Tuning a minibinder against a bacterial DUF2283 protein

The surface this binder covers is a patch of strands and loops with a helix at its edge, where acidic, basic and greasy side chains sit close together. It belongs to a bacterial DUF2283 domain-containing protein, and the 71-residue binder meets it with helices 1 and 4. Every structure and binding outcome here is predicted by computer, not measured.

Target sequence: METIRATIEWTPEIDRFVLWNDDLAGRAFVPEPFGDVTDNLLLELDEHEQETGRIVGVELAILEFDRWDDLPKLDLLWQLPGQEPLPLDELLRREQRRLRQQVARAASPA

Starting binder: SQAERIRRVAENLIEHIEAGPMNEKLAELLAAVRETFGGASLEDIAEAPRDYIKILKDYSRIFMNERRKMQ

Folding the sequences together gives this model.
């Protein structure tokens, strides 16, 4: 099973949580997500705008925080710095639990 | 309220777009964000918040893609 080394970009003011594939930094990706439920995959494009089959990242809306557990099943492991590799759904559920209070504070309009 | 949070995200996105390098696509994006959210009342957003969240996600993806091209 392939392992992706990943980094989180957390920018709640513009509603972004991105899990970046570190090996594909700077690669072009499709402008629209694909899928039926939550379409969160940033799929790599080559120089001819054709999909390569690699995943540049996973993008999640923080305003839909409760739906982060509604993700595609992938046969891949994701590894944050200094942590064990995890399936995507397990990693995101852990991040969801870790960030819950931070998301609640960011919801204040004042 | 969630509608107020959604509108604030749109305002912050505008600020992020304006704060850095500009290209023709980002200028078009800026106009689109302003048109979509400048024309929407809080009631409009509150009636269909997931639609507006999806729109913000699409706009943010365009923003990210253009800024990465400018690196």
């Amino acid at each position: 099973m392939e392992t992706i080394r990943a980094t989180i970009e957390w920018t709640p003011e513009i509603d972004r949580f991105v899990l970046w594939n570190d090996d594909l930094a700077g690669r072009a990706f499709v402008p629209e997500p694909f899928g039926d439920v939550t379409d969160n995959l940033l799929l790599e494009l080559d120089e001819h705008e054709q999909e390569t089959g690699r995943i540049v990242g996973v993008e999640l809306a923080i305003l839909e925080f409760d739906r982060w557990d509604d993700l595609p099943k992938l046969d891949l492991l994701w590894q944050l710095p200094g942590q064990e590799p995890l399936p995507l759904d397990e990693l995101l559920r852990r991040e969801q639990r870790r960030l819950r209070q931070q998301v609640a504070r960011a919801a204040s309009p004042a | 309220s969630q509608a107020e949070r959604i509108r604030r995200v749109a305002e912050n996105l505008i600020e992020h777009i304006e704060a850095g390098p500009m290209n023709e696509k980002l200028a078009e994006l800026l106009a689109a964000v302003r048109e979509t959210f400048g024309g929407a009342s809080l009631e409009d957003i509150a009636e269909a918040p997931r639609d507006y969240i999806k729109i913000l996600k699409d706009y943010s993806r365009i923003f990210m893609n253009e800024r990465r091209k400018m690196q």

Mutations are always in the binder. Each mutant is built on and compared with the current lead, initially the starting design.

1. What does Val9Phe+Ile53Met do? Result: Predicted binding is much weaker, and no reliable complex emerges. In the lead, Val9 rests against target Ile14 and Asp15, and Ile53 against target Leu63 and Glu64. An aromatic ring may be too bulky at position 9.

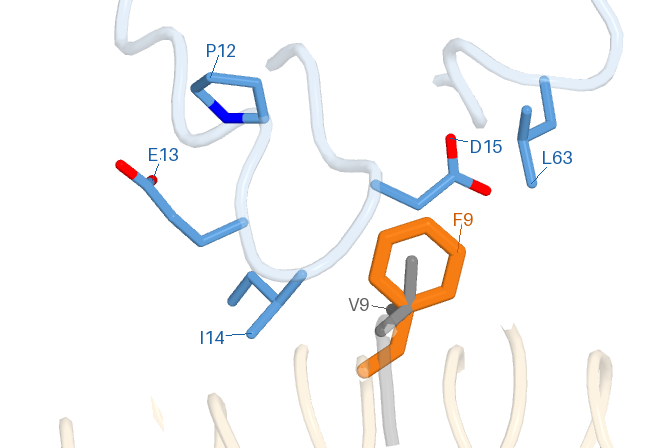
Val9Phe near target Ile14 and Asp15, with the old side chain gray, the new one orange and target residues blue. Each close-up shows one of several predicted models, with close polar atoms joined by dashes; the text counts only contacts that most of the models share.

2. How does Asp58Leu+Ser60Thr fare? Result: Predicted affinity is higher, making this the current lead. Asp58 only grazes target Pro33, whereas leucine lies along target Pro31, Glu32 and Pro33. Thr60 keeps serine's contact with target Arg16. Replacing an acid beside a glutamate and two prolines with a hydrophobic group plausibly helps.

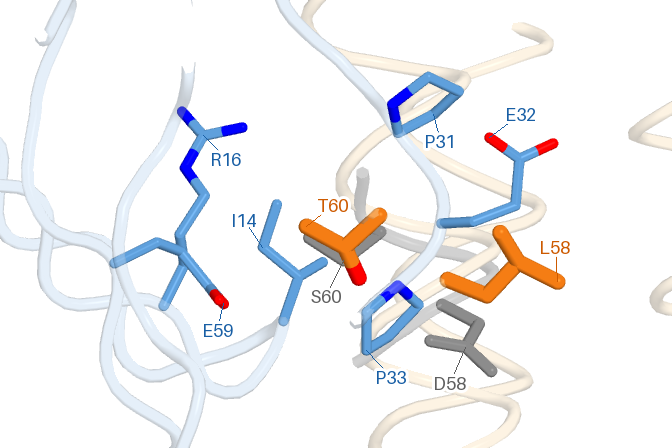
Asp58Leu+Ser60Thr with target Arg16, Pro31, Glu32 and Pro33.

3. What about Leu13Phe+Met64Pro? Result: This mutant comes out far behind in the prediction. Phe13 still meets target Ile14, but Pro64 gives up nearly all of methionine's contact with target Arg16, Val18, Trp20 and Phe29, and the binder shifts. Proline probably also distorts helix 4.

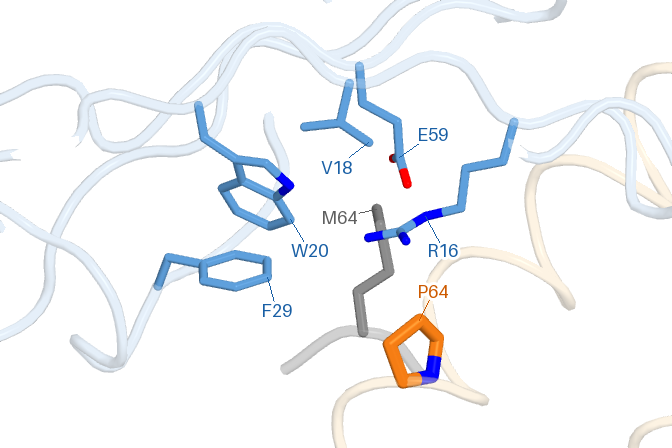
Met64Pro with target Arg16, Val18, Trp20 and Phe29.

4. What comes of Leu13Lys+Phe63Met? Result: The pair is expected to hurt binding. Lys13 stays against target Ile14 and adds a hydrogen bond to its backbone, while Met63 loses phenylalanine's light touch on that residue. A charge beside this greasy side chain may cost more than the bond repays.

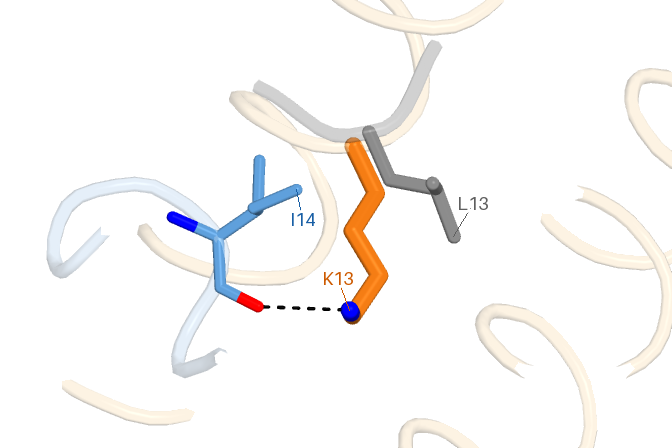
Leu13Lys beside target Ile14.

5. How does Arg50Gln+Lys54His compare? Result: Predicted binding is about the same, so the lead stands. Gln50 gives up a salt bridge to target Glu64 but also removes a positive charge near target Arg67, and the effects may cancel. Neither lysine nor histidine at 54 engages the target consistently.

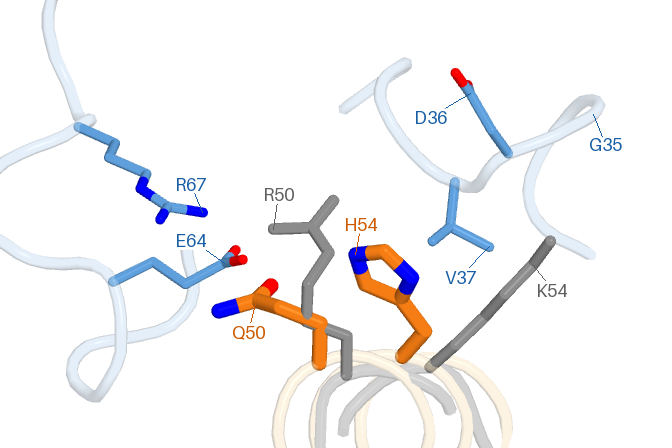
Arg50Gln+Lys54His with target Asp36, Glu64 and Arg67.

6. What happens with Ile53Met+Arg68Val? Result: Predicted affinity is lower. Met53 keeps isoleucine's neighbors, target Leu63 and Glu64. Arg68 reaches target Trp20 and hydrogen-bonds to the backbone of target Leu24 and Arg27. Short, nonpolar valine does neither, which may explain the drop.

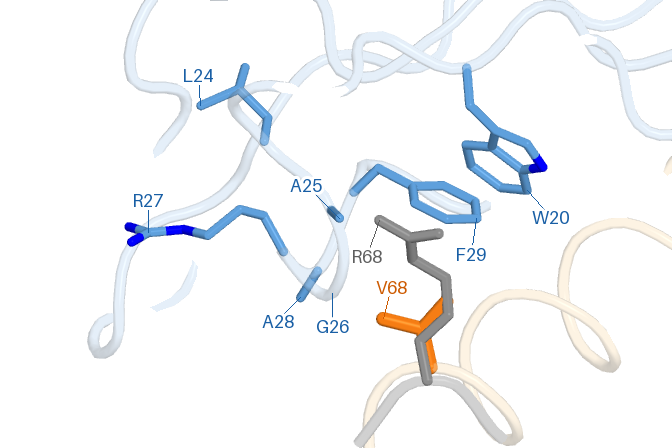
Arg68Val with target Trp20, Leu24, Gly26 and Arg27.

7. Where does His16Met+Asn65Glu land? Result: It comes out ahead in the prediction and becomes the current lead. Locally, hydrogen bonds disappear: Met16 keeps contact with target Ile14 but loses histidine's bond to target Glu13, and Glu65 loses asparagine's bond to the target Phe29 backbone. The benefit may lie elsewhere, as binder Arg50 gains a salt bridge to target Asp36 and binder Lys57 bonds to the target Thr38 backbone.

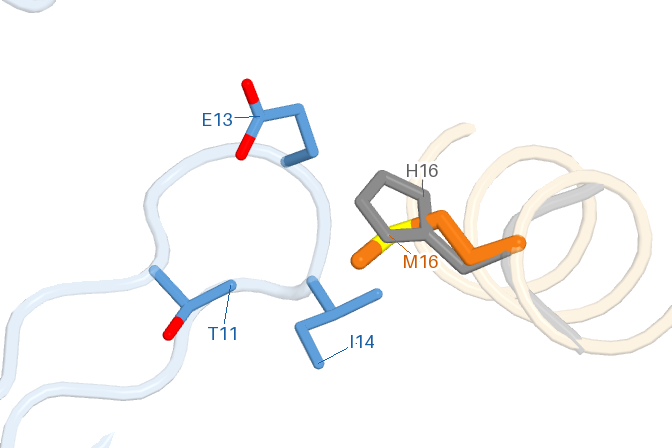
His16Met with target Thr11, Glu13 and Ile14, the old binder laid onto the new pose.

8. What is the effect of Arg5Met+Glu65Met? Result: The change is predicted to diminish binding. Met5 touches target Leu63 as arginine does, and Met65 finds target Ala28 and Phe29, where glutamate makes little contact. However, the binder moves, parting Met16 from target Ile14 and breaking Arg50's salt bridges to target Asp36 and Glu64. Those losses seem to outweigh the gain.

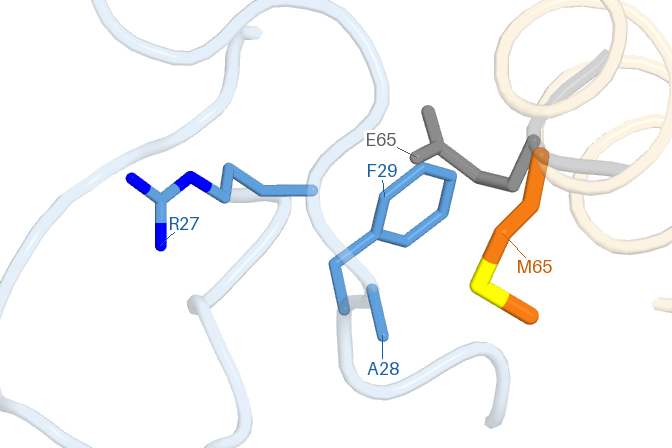
Glu65Met with target Ala28 and Phe29, the old binder laid onto the new pose.

9. How does Arg61Asn+Met64Tyr do? Result: Predicted affinity falls sharply. Arg61 lies against target Phe29 and Pro31 and forms a salt bridge with target Glu59, while asparagine only skims the area. Tyr64 retains methionine's contacts with target Ile14 and Arg16, so the missing arginine is the likelier cause.

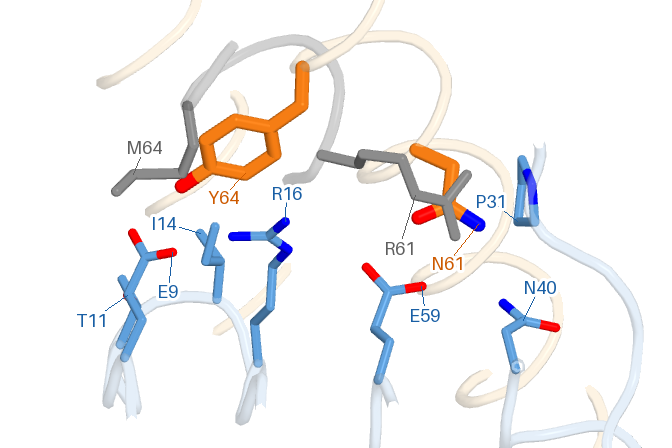
Arg61Asn+Met64Tyr with target Ile14, Arg16, Pro31 and Glu59.

10. And Arg50Trp+Lys57Glu? Result: Predicted binding is far weaker, and the binder cannot be placed with confidence. Tryptophan cannot reproduce Arg50's salt bridges to target Asp36 and Glu64. Glutamate replaces a lysine that bonds to the target Thr38 backbone beside target Glu59, so charge repulsion is a plausible problem.

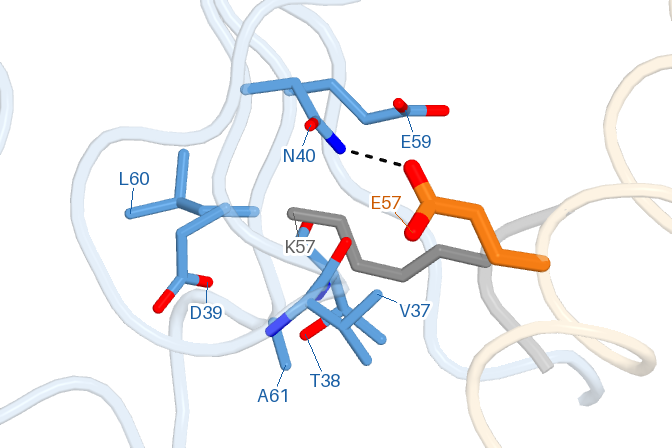
Lys57Glu with target Thr38, Asn40 and Glu59.

11. What does Ile6Leu+Leu13Val bring? Result: It falls behind in the prediction. Position 6 still touches target Leu63, and position 13 still touches target Ile14, so the contacts offer no explanation. Valine's shorter reach or poorer fit in a helix might contribute.

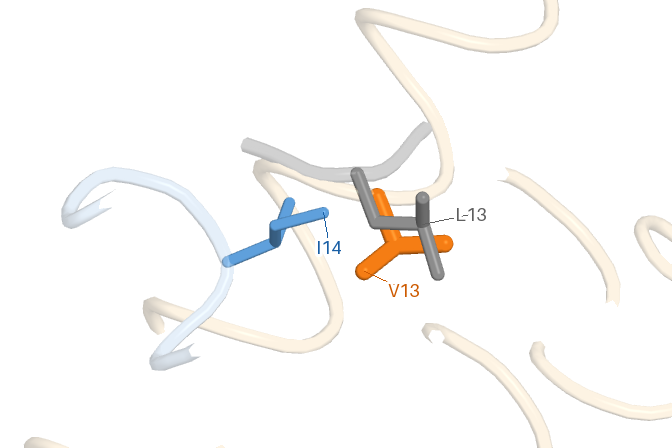
Leu13Val beside target Ile14.

12. How does Gln2Leu+Lys57Gln turn out? Result: The pair is predicted to boost binding and becomes the current lead. Position 2 only brushes target Leu63 either way. Gln57 keeps lysine's hydrogen bond to the target Thr38 backbone and its contact with target Glu59, and adds a bond to target Asn40. An amide, able to both donate and accept hydrogen bonds, appears to suit this polar spot.

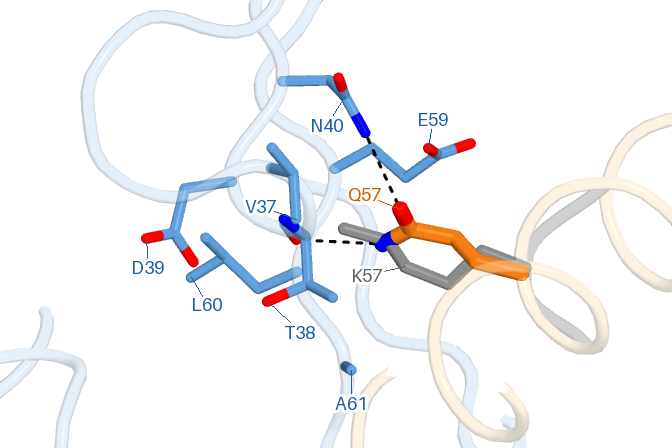
Lys57Gln with target Thr38, Asn40 and Glu59.

13. What follows from Lys54Leu+Arg61Ala? Result: Predicted affinity is much lower, with no dependable binding arrangement. Lys54 makes only glancing contact with target Val37 and Thr38. Alanine lacks both Arg61's charge for target Glu59 and its reach to target Phe29 and Pro31, probably the greater loss.

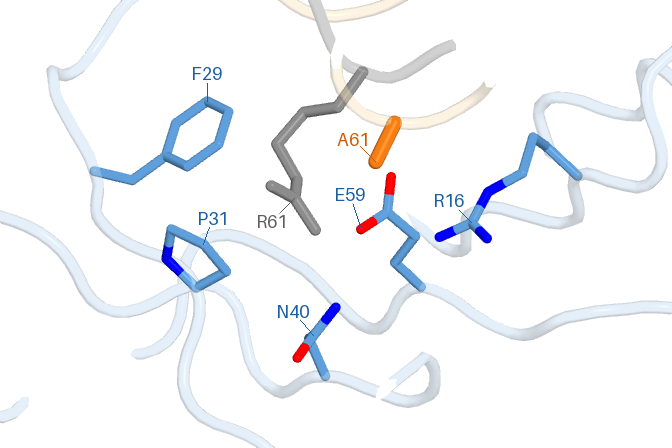
Arg61Ala with target Phe29, Pro31 and Glu59.

14. What about Met16Arg+Thr60Trp? Result: This is expected to hurt binding badly, and the modelled placement is uncertain. Met16 and Thr60 both lean on target Ile14 in the lead. A charge at one position and a large ring at the other may disrupt that fit.

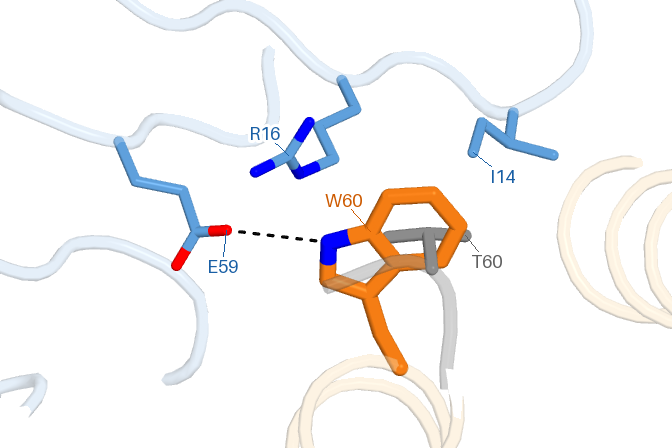
Thr60Trp with target Ile14, Arg16 and Glu59.

15. How does Met16Val+Glu65Tyr fare? Result: The prediction puts it far behind. Val16 hardly reaches target Ile14, while Tyr65 extends glutamate's contact with target Phe29 to Val30 and Pro31. The binder shifts, separating Arg50 from target Asp36 and Gln57 from target Thr38. As with Met65, extra contact here may pull the binder off its other anchors.

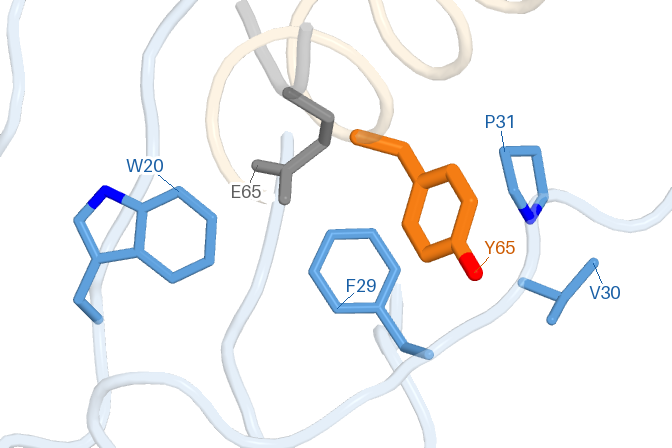
Glu65Tyr with target Phe29, Val30 and Pro31.

16. What happens with Gln57Arg+Arg61Ser? Result: Predicted binding weakens greatly. Arg57 trades glutamine's bonds to target Thr38 and Asn40 for a salt bridge with target Asp15, close to the like-charged target Arg16. Ser61 hydrogen-bonds to target Glu59 but leaves target Phe29 and Pro31. An arginine at 57 apparently cannot stand in for one at 61.

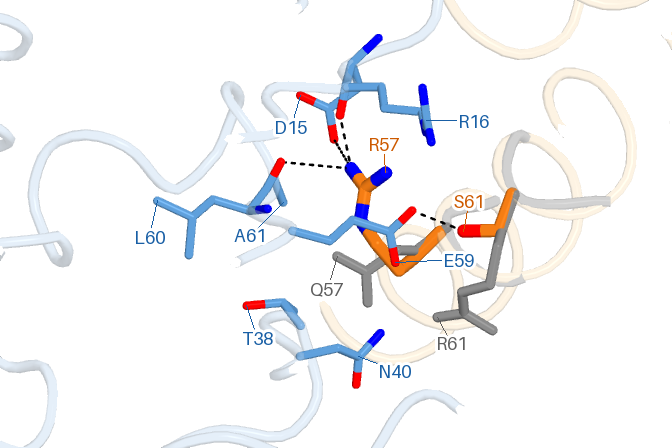
Gln57Arg+Arg61Ser with target Asp15, Arg16, Thr38, Asn40 and Glu59.

17. Where does Leu13Glu+Gln57Val land? Result: Predicted affinity drops steeply. Glu13 remains against target Ile14, putting a charge where leucine offers a greasy surface. Val57 touches target Thr38 but cannot make glutamine's hydrogen bonds there or to target Asn40. Either mismatch could be responsible.

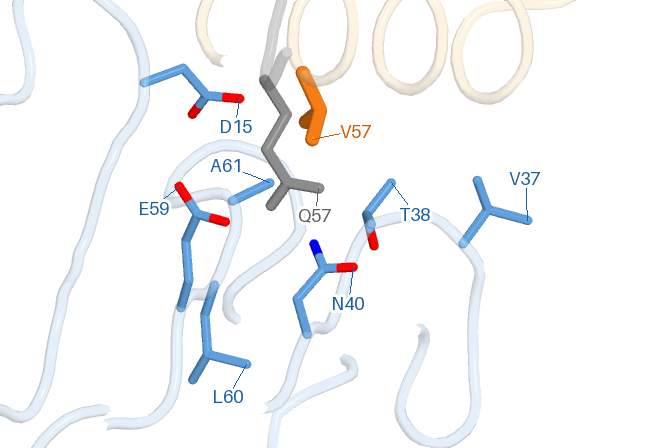
Gln57Val with target Thr38, Asn40 and Glu59.

18. What does Val9Thr+Leu13Gly do? Result: It is predicted to diminish binding severely. Thr9 keeps valine's contacts with target Ile14 and Asp15, but Gly13 has almost no hold on Ile14. Removing that side chain probably leaves a gap and may loosen helix 1.

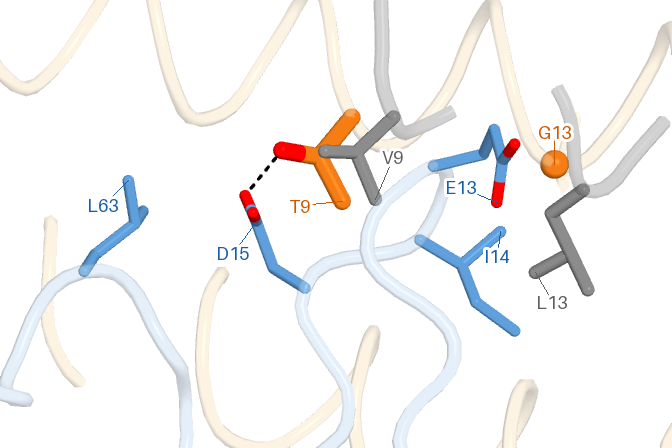
Val9Thr+Leu13Gly with target Ile14 and Asp15.

The best design overall is mutant 12, which carries Asp58Leu+Ser60Thr, His16Met+Asn65Glu and Gln2Leu+Lys57Gln. Its interface is modelled confidently, and its predicted binding is far stronger than that of the starting design.

Final binder: SLAERIRRVAENLIEMIEAGPMNEKLAELLAAVRETFGGASLEDIAEAPRDYIKILQLYTRIFMEERRKMQ

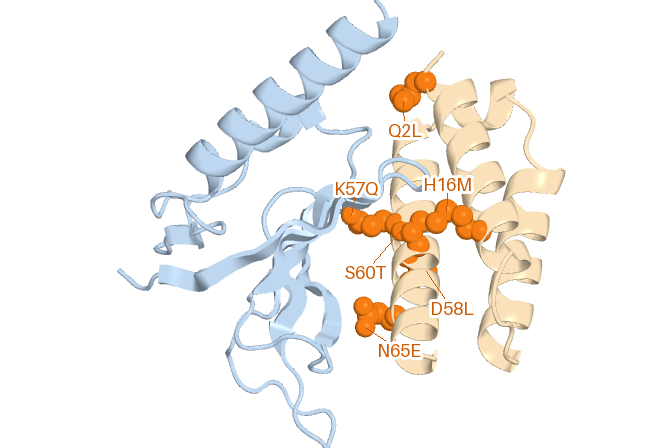
The final complex, with the target pale blue, the binder pale orange and side chains that differ from the start as orange spheres.

So what does this target want? Because mutations come in pairs, preferences at single positions are inferences. The predictions favor a largely hydrophobic cover for target Ile14, built from binder Val9, Leu13, Met16, Thr60, Phe63 and Met64. Every mutant that replaces Leu13 falls behind, whether the substitute is larger, smaller or charged.

Along helix 4, they favor long polar side chains. Arg61 pairs with target Glu59 while lying against target Phe29 and Pro31, and every mutant lacking it ranks far lower. Gln57 hydrogen-bonds to target Thr38 and Asn40, and Arg68 reaches target Glu9. Arg50 bridges to target Asp36 and Glu64, although an earlier lead tolerates glutamine there.

The predictions argue against large rings at 9 or 60, proline or glycine in the contact helices, charges at 13 or 16, and an acid or short greasy residue at 57. They also discourage large hydrophobic groups at 65, where added contact comes with a shifted binder and lost anchors elsewhere.